Designing a minibinder for a PRORP domain-containing protein

The binder covers a mostly helical surface where aromatic and aliphatic side chains lie among charged and polar ones. This surface belongs to the pentacotripeptide-repeat region of a PRORP domain-containing protein from Saliceae.

Target sequence: MAVQVFKKMEQNGGKPNVVTYNTIIDNLCKDRLVNDAMEFLSEMLDRGIQPNVVTYNSIVHGFCNLGQLNEATRLFKEMVGKDDMPDTVTFSILVDGLCKEGMVSEAQCVFDIMPEKGVEPDVITYNALTNGLREN

Starting binder sequence: PEPYLRMVRYYLDNPSKNPEQREAMKEMFREDYEHLKRIVAERGGDPEDPVVREARALMARIEAAINN

Here is the predicted structure of the unmutated complex.
């Protein structure tokens, strides 16, 4: 449905922007079609439309919801190499996903990057980590 | 338990600048206080155990944070 709306926009001479792509990518991730979302990310880049932290957060969250934590972590590492990313939302998504899969040591490693990136820890990240650390 | 203690210490050392976040943290710290009590009890309250020393120090810091 979101893809069909996007194609109609292009057929009518509309010009996609980062908000257009983020909407489609988020809808695809929520529908568990994360590989399709990755194709739209590649298309954004090919068109010279710069993904932002919202773009990457949707896909990281999508991988986490699929239990594909290796893919989520791989994308997170790519984000670390960019300016203005990761943000508080990125850390919360990944720490929560890792803790829910029992990967508490990996979640701690992700958390340790927060001060290096100047990101203030929040209560959501704390809750996820302490619950994981208490149970182990 | 050292990773857990380090996490609690970090958040006590670095309180949020957002008042709503600081207030939300009080609820989390109440849970930590009870868990730290269990850690102390499981180790017999041994005053020579570095884990017990740290847990008790964190418990005192939590009381101050919640009550201020």
């Amino acid at each position: 449905m979101a893809v069909q709306v996007f194609k109609k926009m292009e057929q009518n001479g509309g010009k996609p922007n980062v908000v257009t792509y983020n909407t489609i990518i988020d809808n695809l991730c929520k529908d568990r079609l994360v590989n399709d979302a990755m194709e739209f990310l590649s298309e954004m880049l090919d068109r010279g439309i710069q993904p932002n932290v919202v773009t990457y957060n949707s896909i990281v969250h999508g991988f986490c919801n699929l239990g594909q934590l290796n893919e989520a972590t791989r994308l997170f590492k790519e984000m670390v190499g960019k300016d203005d990313m990761p943000d508080t939302v990125t850390f919360s998504i990944l720490v929560d996903g890792l803790c829910k899969e029992g990967m508490v040591s990996e979640a701690q490693c992700v958390f340790d990057i927060m001060p290096e990136k100047g990101v203030e820890p929040d209560v959501i990240t704390y809750n996820a980590l302490t619950n994981g650390l208490r149970e182990n | 338990p050292e990773p857990y203690l380090r996490m609690v210490r970090y958040y006590l050392d670095n309180p949020s600048k957002n008042p709503e976040q600081r207030e939300a943290m009080k609820e989390m710290f109440r849970e930590d206080y009870e868990h730290l009590k269990r850690i102390v009890a499981e180790r017999g309250g041994d005053p020579e155990d570095p884990v017990v020393r740290e847990a008790r120090a964190l418990m005192a810091r939590i009381e101050a944070a919640i009550n201020n």

The 68-residue binder meets the target with its first two helices and the loop between them. All residues numbered above 100 are the target's. Each variant is made from, and compared with, the best design so far, called the parent sequence. Structures and outcomes alike are a model's predictions, plausible but untested by experiment.

1. What does Y10L+Y11W do in helix 1? Both binder tyrosines rest against target Phe111 and Pro121, and Tyr11 also contacts Asp122 and Tyr126, hydrogen bonding to their backbones. Result: Predicted affinity falls, and the binder cannot be placed reliably. Losing the Tyr11 hydroxyl may contribute, though either replacement could be responsible.

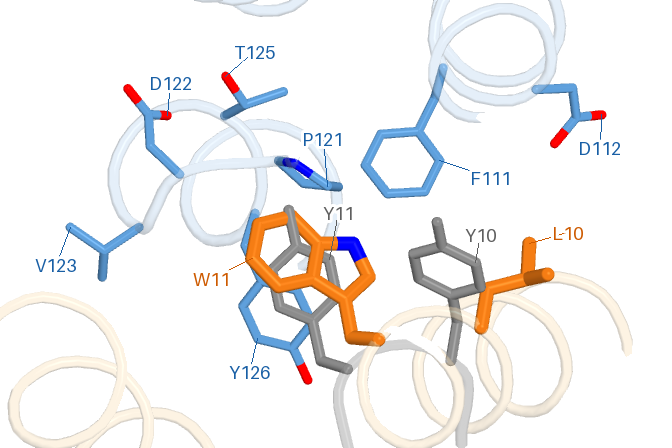
Y10L+Y11W near target Phe111, Pro121 and Tyr126, with old side chains gray, new ones orange and target residues blue. Only one of the repeated predictions is pictured each time, with dashes for its possible hydrogen bonds; the description keeps to bonds found in a majority of the models.

2. How does A24L+M25K fare in helix 2? Binder Ala24 touches target Val123, while Met25 lies against Val123 and Tyr126. Result: The variant underperforms in silico, with no dependable bound structure. Leucine may crowd the valine, or lysine's charge may suit this nonpolar patch poorly.

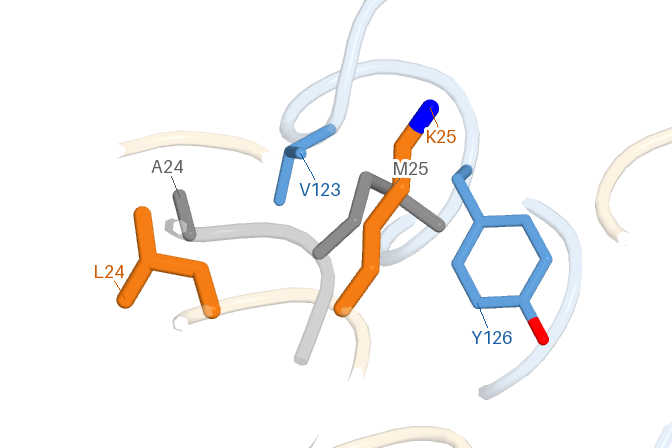
A24L+M25K beside target Val123 and Tyr126.

3. What follows from Y11I+K17Y? Binder Tyr11 bonds to the target backbone, and loop residue Lys17 bonds through its own backbone to target Glu120. Result: The pair is predicted to impair binding and leaves the pose uncertain. Isoleucine has neither tyrosine's reach nor its hydroxyl, which is one possible cause.

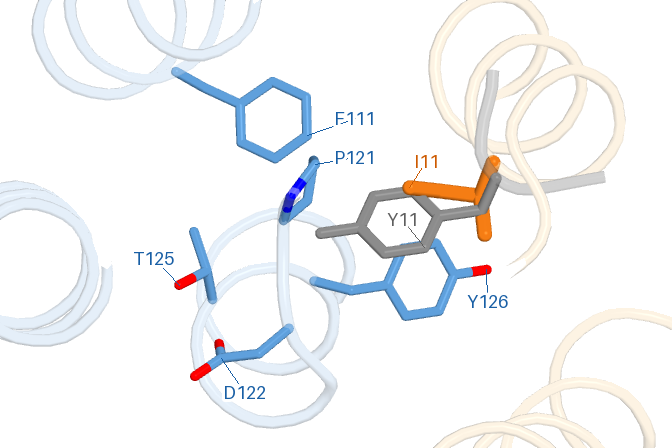
Y11I among target Phe111, Pro121, Asp122 and Tyr126.

4. What happens with V8R+Y11A in helix 1? Binder Val8 only grazes target Tyr126, whereas Tyr11 sits among Phe111, Pro121, Asp122 and Tyr126. Result: Predicted affinity falls, and no clear arrangement emerges. Alanine probably leaves the ring's space empty, although the added arginine could also matter.

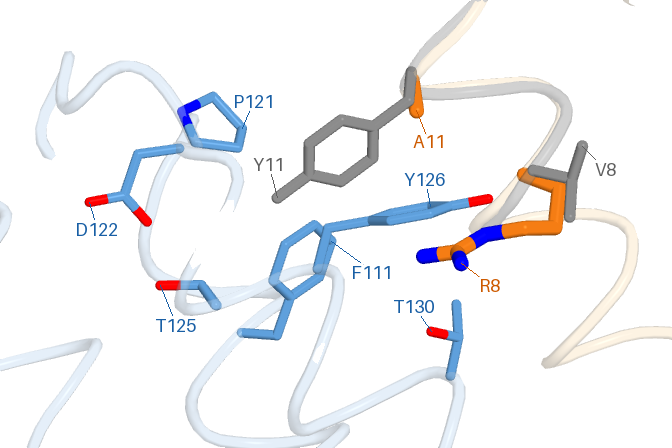
V8R+Y11A laid onto the parent's pose, near target Phe111, Pro121 and Tyr126.

5. Does P3V matter at the start of helix 1? Binder Pro3 makes only glancing contact with target Gln108 and Leu133. Result: This replacement underperforms in silico, without a trustworthy pose. Such faint contacts do not explain the loss.

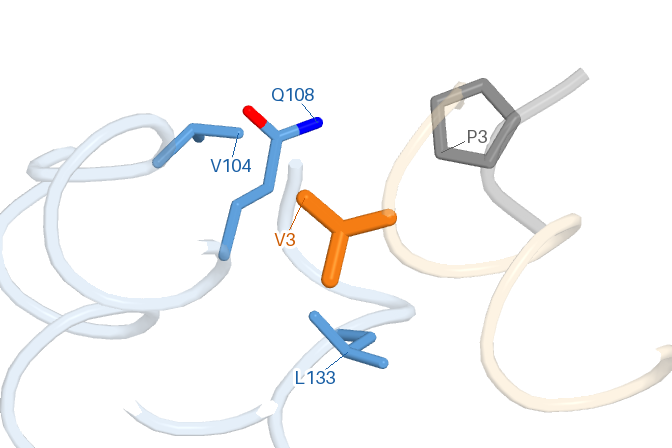
P3V near target Val104, Gln108 and Leu133.

6. What comes of removing a hydroxyl with Y4F? Binder Tyr4, in helix 1, lies across target Thr130, Leu133 and Arg134. Result: The replacement is predicted to impair binding, and the placement becomes doubtful. Since the ring remains, the polar tip of tyrosine appears useful here.

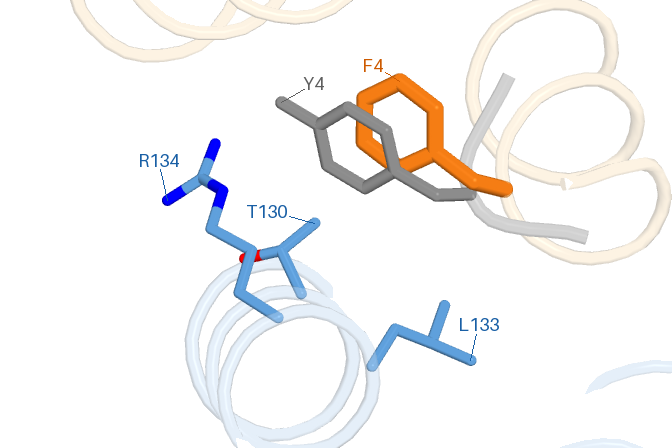
Y4F beside target Thr130, Leu133 and Arg134.

7. What comes of adding a hydroxyl with A24S? Binder Ala24, in helix 2, sits against target Val123. Result: Predicted affinity is about the same, and the parent sequence is kept. Serine still touches Val123, probably because it is close to alanine in size.

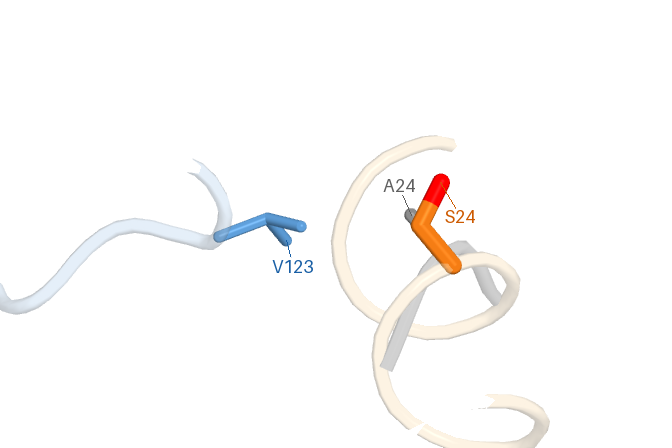
A24S next to target Val123.

8. How does Y4L+D32E compare? Binder Tyr4 covers target Thr130, Leu133 and Arg134, while Asp32 in helix 2 hydrogen bonds to Tyr126 and forms a salt bridge with Arg134. Result: The variant underperforms in silico, its contacts unresolved. Leucine lacks the ring and hydroxyl, and glutamate holds its charge farther out; either might disturb the fit.

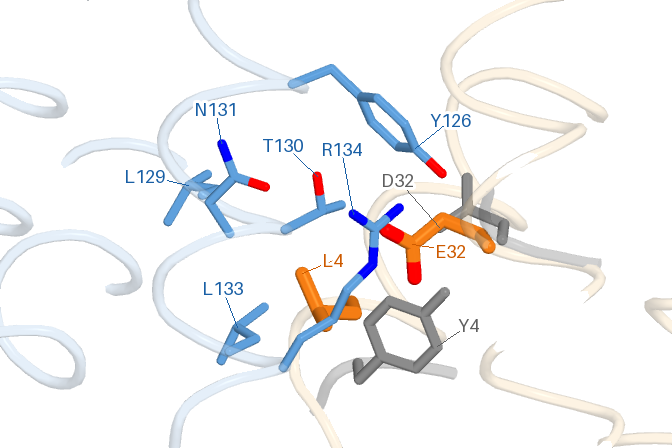
Y4L+D32E laid onto the parent's pose, near target Tyr126, Leu133 and Arg134.

9. What is the effect of M7W+Y11Q in helix 1? Binder Met7 nestles among target Phe111, Tyr126, Leu129 and Leu133, a turn from Tyr11 and its bonds to the target backbone. Result: Predicted affinity falls, with no settled pose. Tryptophan may be too bulky for this hydrophobic site, and glutamine may not replace the tyrosine's packing.

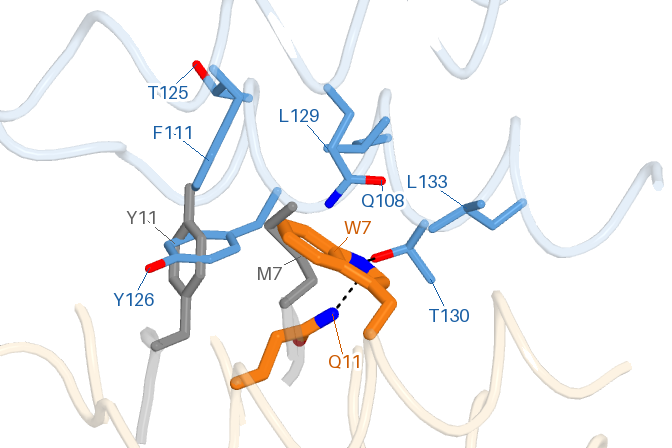
M7W+Y11Q facing target Phe111, Tyr126, Leu129 and Leu133.

10. What about M28L+D32Y in helix 2? Binder Met28 contacts target Tyr126 and Asn127, and Asp32 links Tyr126 and Arg134. Result: Together they are predicted to impair binding, and the complex is poorly defined. Branched leucine may fit less well than flexible methionine, or the new tyrosine may crowd its neighbors.

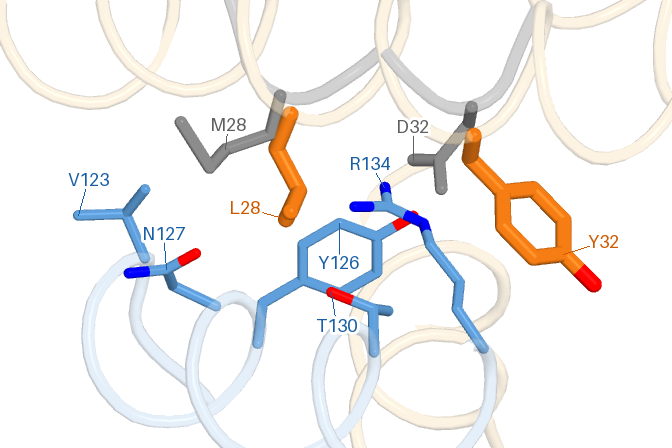
M28L+D32Y laid onto the parent's pose, near target Tyr126, Asn127 and Arg134.

11. What does F29A change? Binder Phe29, in helix 2, only brushes target Tyr126. Result: Predicted affinity rises sharply, and this variant becomes the parent sequence. Ala29 has no lasting target contact. Binder Tyr10 gains Tyr126 and loses Pro121, Tyr11 leaves Phe111, and Arg6 loses its salt bridge to Asp112. The benefit seems indirect: removing the ring may let the binder's helices settle differently.

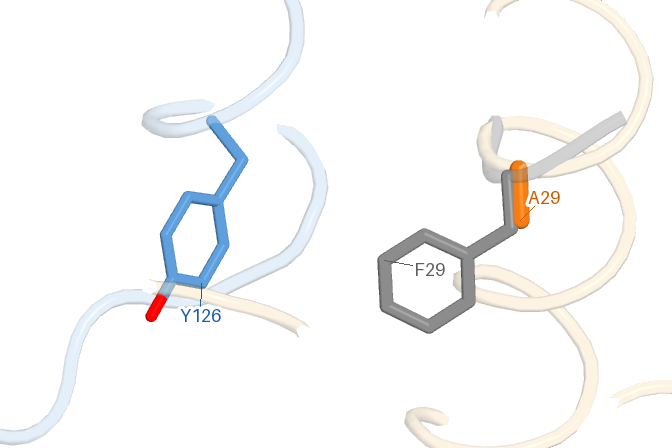
F29A near target Tyr126.

12. How does Y10W fare? Binder Tyr10, in helix 1, now meets the rings of target Phe111 and Tyr126. Result: The variant underperforms badly in silico and has no reliable pose. The larger indole probably does not fit where tyrosine does.

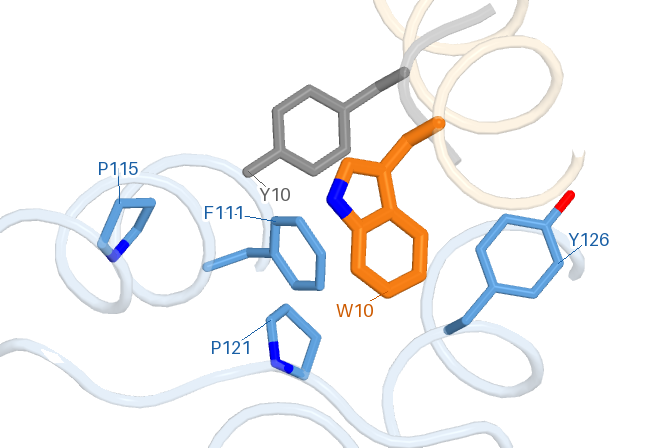
Y10W among target Phe111, Pro115, Pro121 and Tyr126.

13. What does Q21H+M28E do in helix 2? Binder Gln21 touches target Asp122 and bonds to the Val123 backbone, while Met28 spans Val123, Tyr126 and Asn127. Result: Predicted affinity falls steeply, leaving the new contacts unknown. Histidine may miss the backbone bond, and glutamate may be costly to bury against valine and tyrosine.

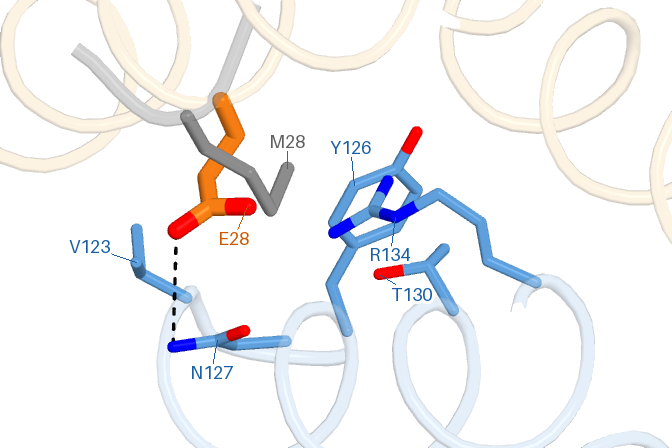
M28E beside target Val123, Tyr126 and Asn127.

14. What follows from K17Y+Q21N? Binder Lys17, in the loop, now scarcely reaches target Glu120, and Gln21 contacts Asp122 and the Val123 backbone. Result: The pair is predicted to impair binding severely, with no convincing placement. Asparagine may be too short for the backbone bond, but K17Y, also present in variant 3, could share the blame.

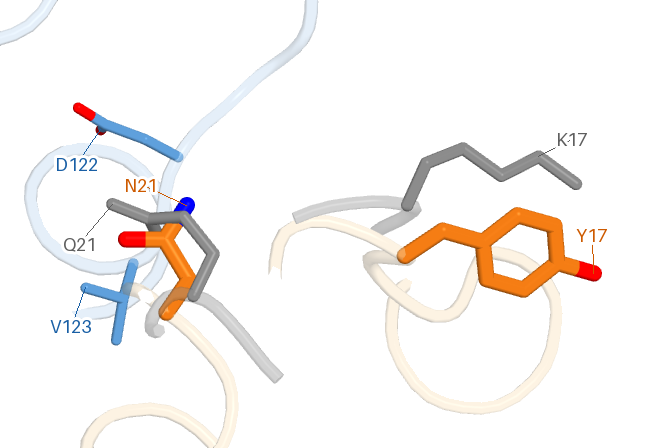
K17Y+Q21N near target Asp122 and Val123.

15. What happens with D32S+H35F in helix 2? Binder Asp32 forms a salt bridge with target Arg134, and His35 leans on the same arginine. Result: The variant outperforms the parent sequence in silico and takes its place. Ser32 hardly reaches Arg134, while Phe35 lies against it. Binder Tyr4 gains a hydrogen bond to Arg134 and contact with Thr130, which Met7 loses. Ring packing and the new bond may outweigh the lost salt bridge, though neither replacement is tested alone.

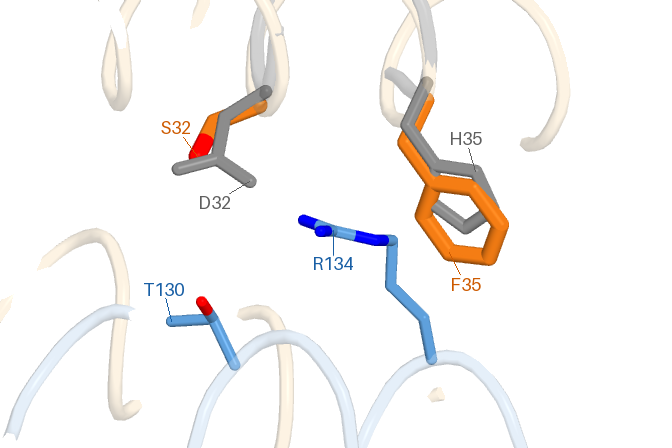
D32S+H35F beside target Thr130 and Arg134.

16. How does Y4K+M28F compare? Binder Tyr4 contacts target Thr130 and Leu133 and bonds to Arg134, while Met28 meets Tyr126 and Asn127. Result: Predicted affinity falls a long way, and the binding mode is unclear. Lysine may be repelled by Arg134, and rigid phenylalanine may not fit methionine's space.

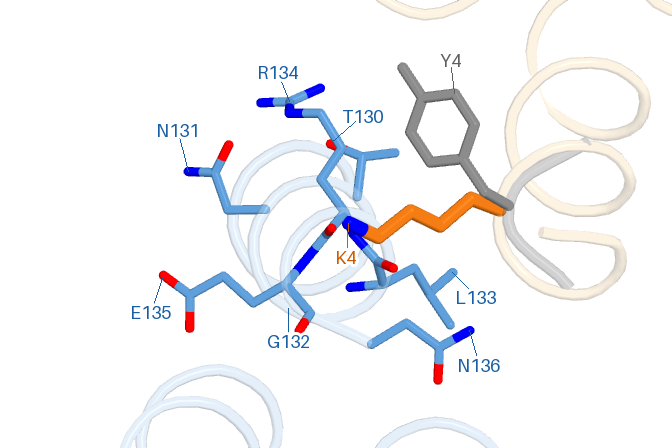
Y4K laid onto the parent's pose, near target Thr130, Leu133 and Arg134.

17. What is the effect of M7I+Q21E? Binder Met7 contacts target Phe111, Tyr126, Leu129 and Leu133, and Gln21 touches Asp122 and bonds to the Val123 backbone. Result: The pair is predicted to improve binding and is carried forward. Ile7 sits against Phe111, Leu129 and Thr130. Glu21 keeps the backbone bond and adds packing with Val123, despite the nearby like charge of Asp122. Binder Pro3 now rests on Leu133, Arg6 regains its salt bridge to Asp112, and Tyr10 regains Pro121. A closer seating of helix 1 may explain the gain, but the two replacements cannot be judged separately.

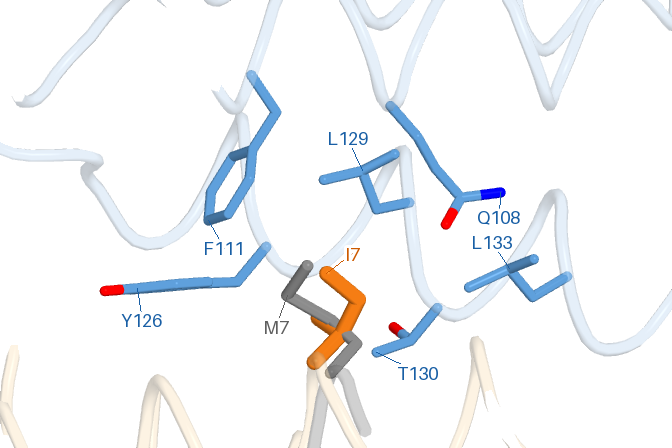
M7I among target Phe111, Tyr126, Leu129 and Thr130.

The best design is variant 17, which carries M7I+Q21E+F29A+D32S+H35F. It far outperforms the starting binder in silico, and its interface is modelled with confidence.

Final binder sequence: PEPYLRIVRYYLDNPSKNPEEREAMKEMARESYEFLKRIVAERGGDPEDPVVREARALMARIEAAINN

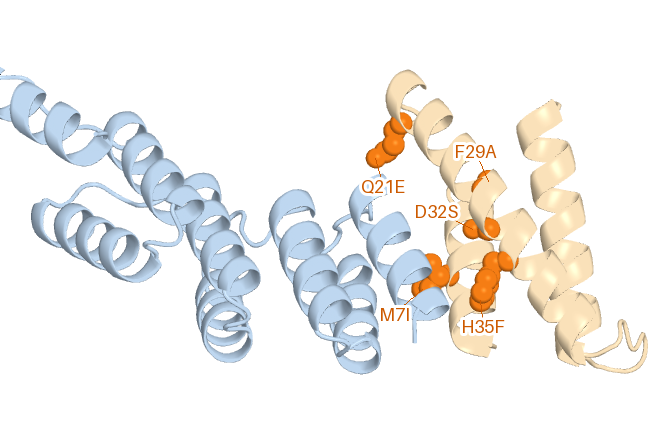
The final complex, with the target pale blue, the binder pale orange and side chains that differ from the start as orange spheres.

What does this target want from a binder? On helix 1, the predictions favor a medium-sized aliphatic residue at position 7 against target Phe111 and Leu129, surrounded by tyrosines. Binder Tyr4 offers a ring and hydroxyl to target Arg134, while Tyr10 and Tyr11 both meet target Tyr126. Binder Pro3 covers Leu133, and Arg6 pairs with Asp112.

On helix 2, they favor glutamate or glutamine at position 21 to reach the target's Val123 backbone, a small residue at 24, and methionines at 25 and 28 over Val123 and Tyr126. Alanine is preferred to phenylalanine at 29, even without a steady target contact. Around target Arg134, the favored binder has Glu31 for a salt bridge and Phe35 for packing, together with a small Ser32.

The predictions argue most directly against valine at binder position 3, phenylalanine at 4 and tryptophan at 10. Replacing Tyr11, or putting a charge in place of Met25 or Met28, also looks unfavorable, although that evidence comes only from paired replacements.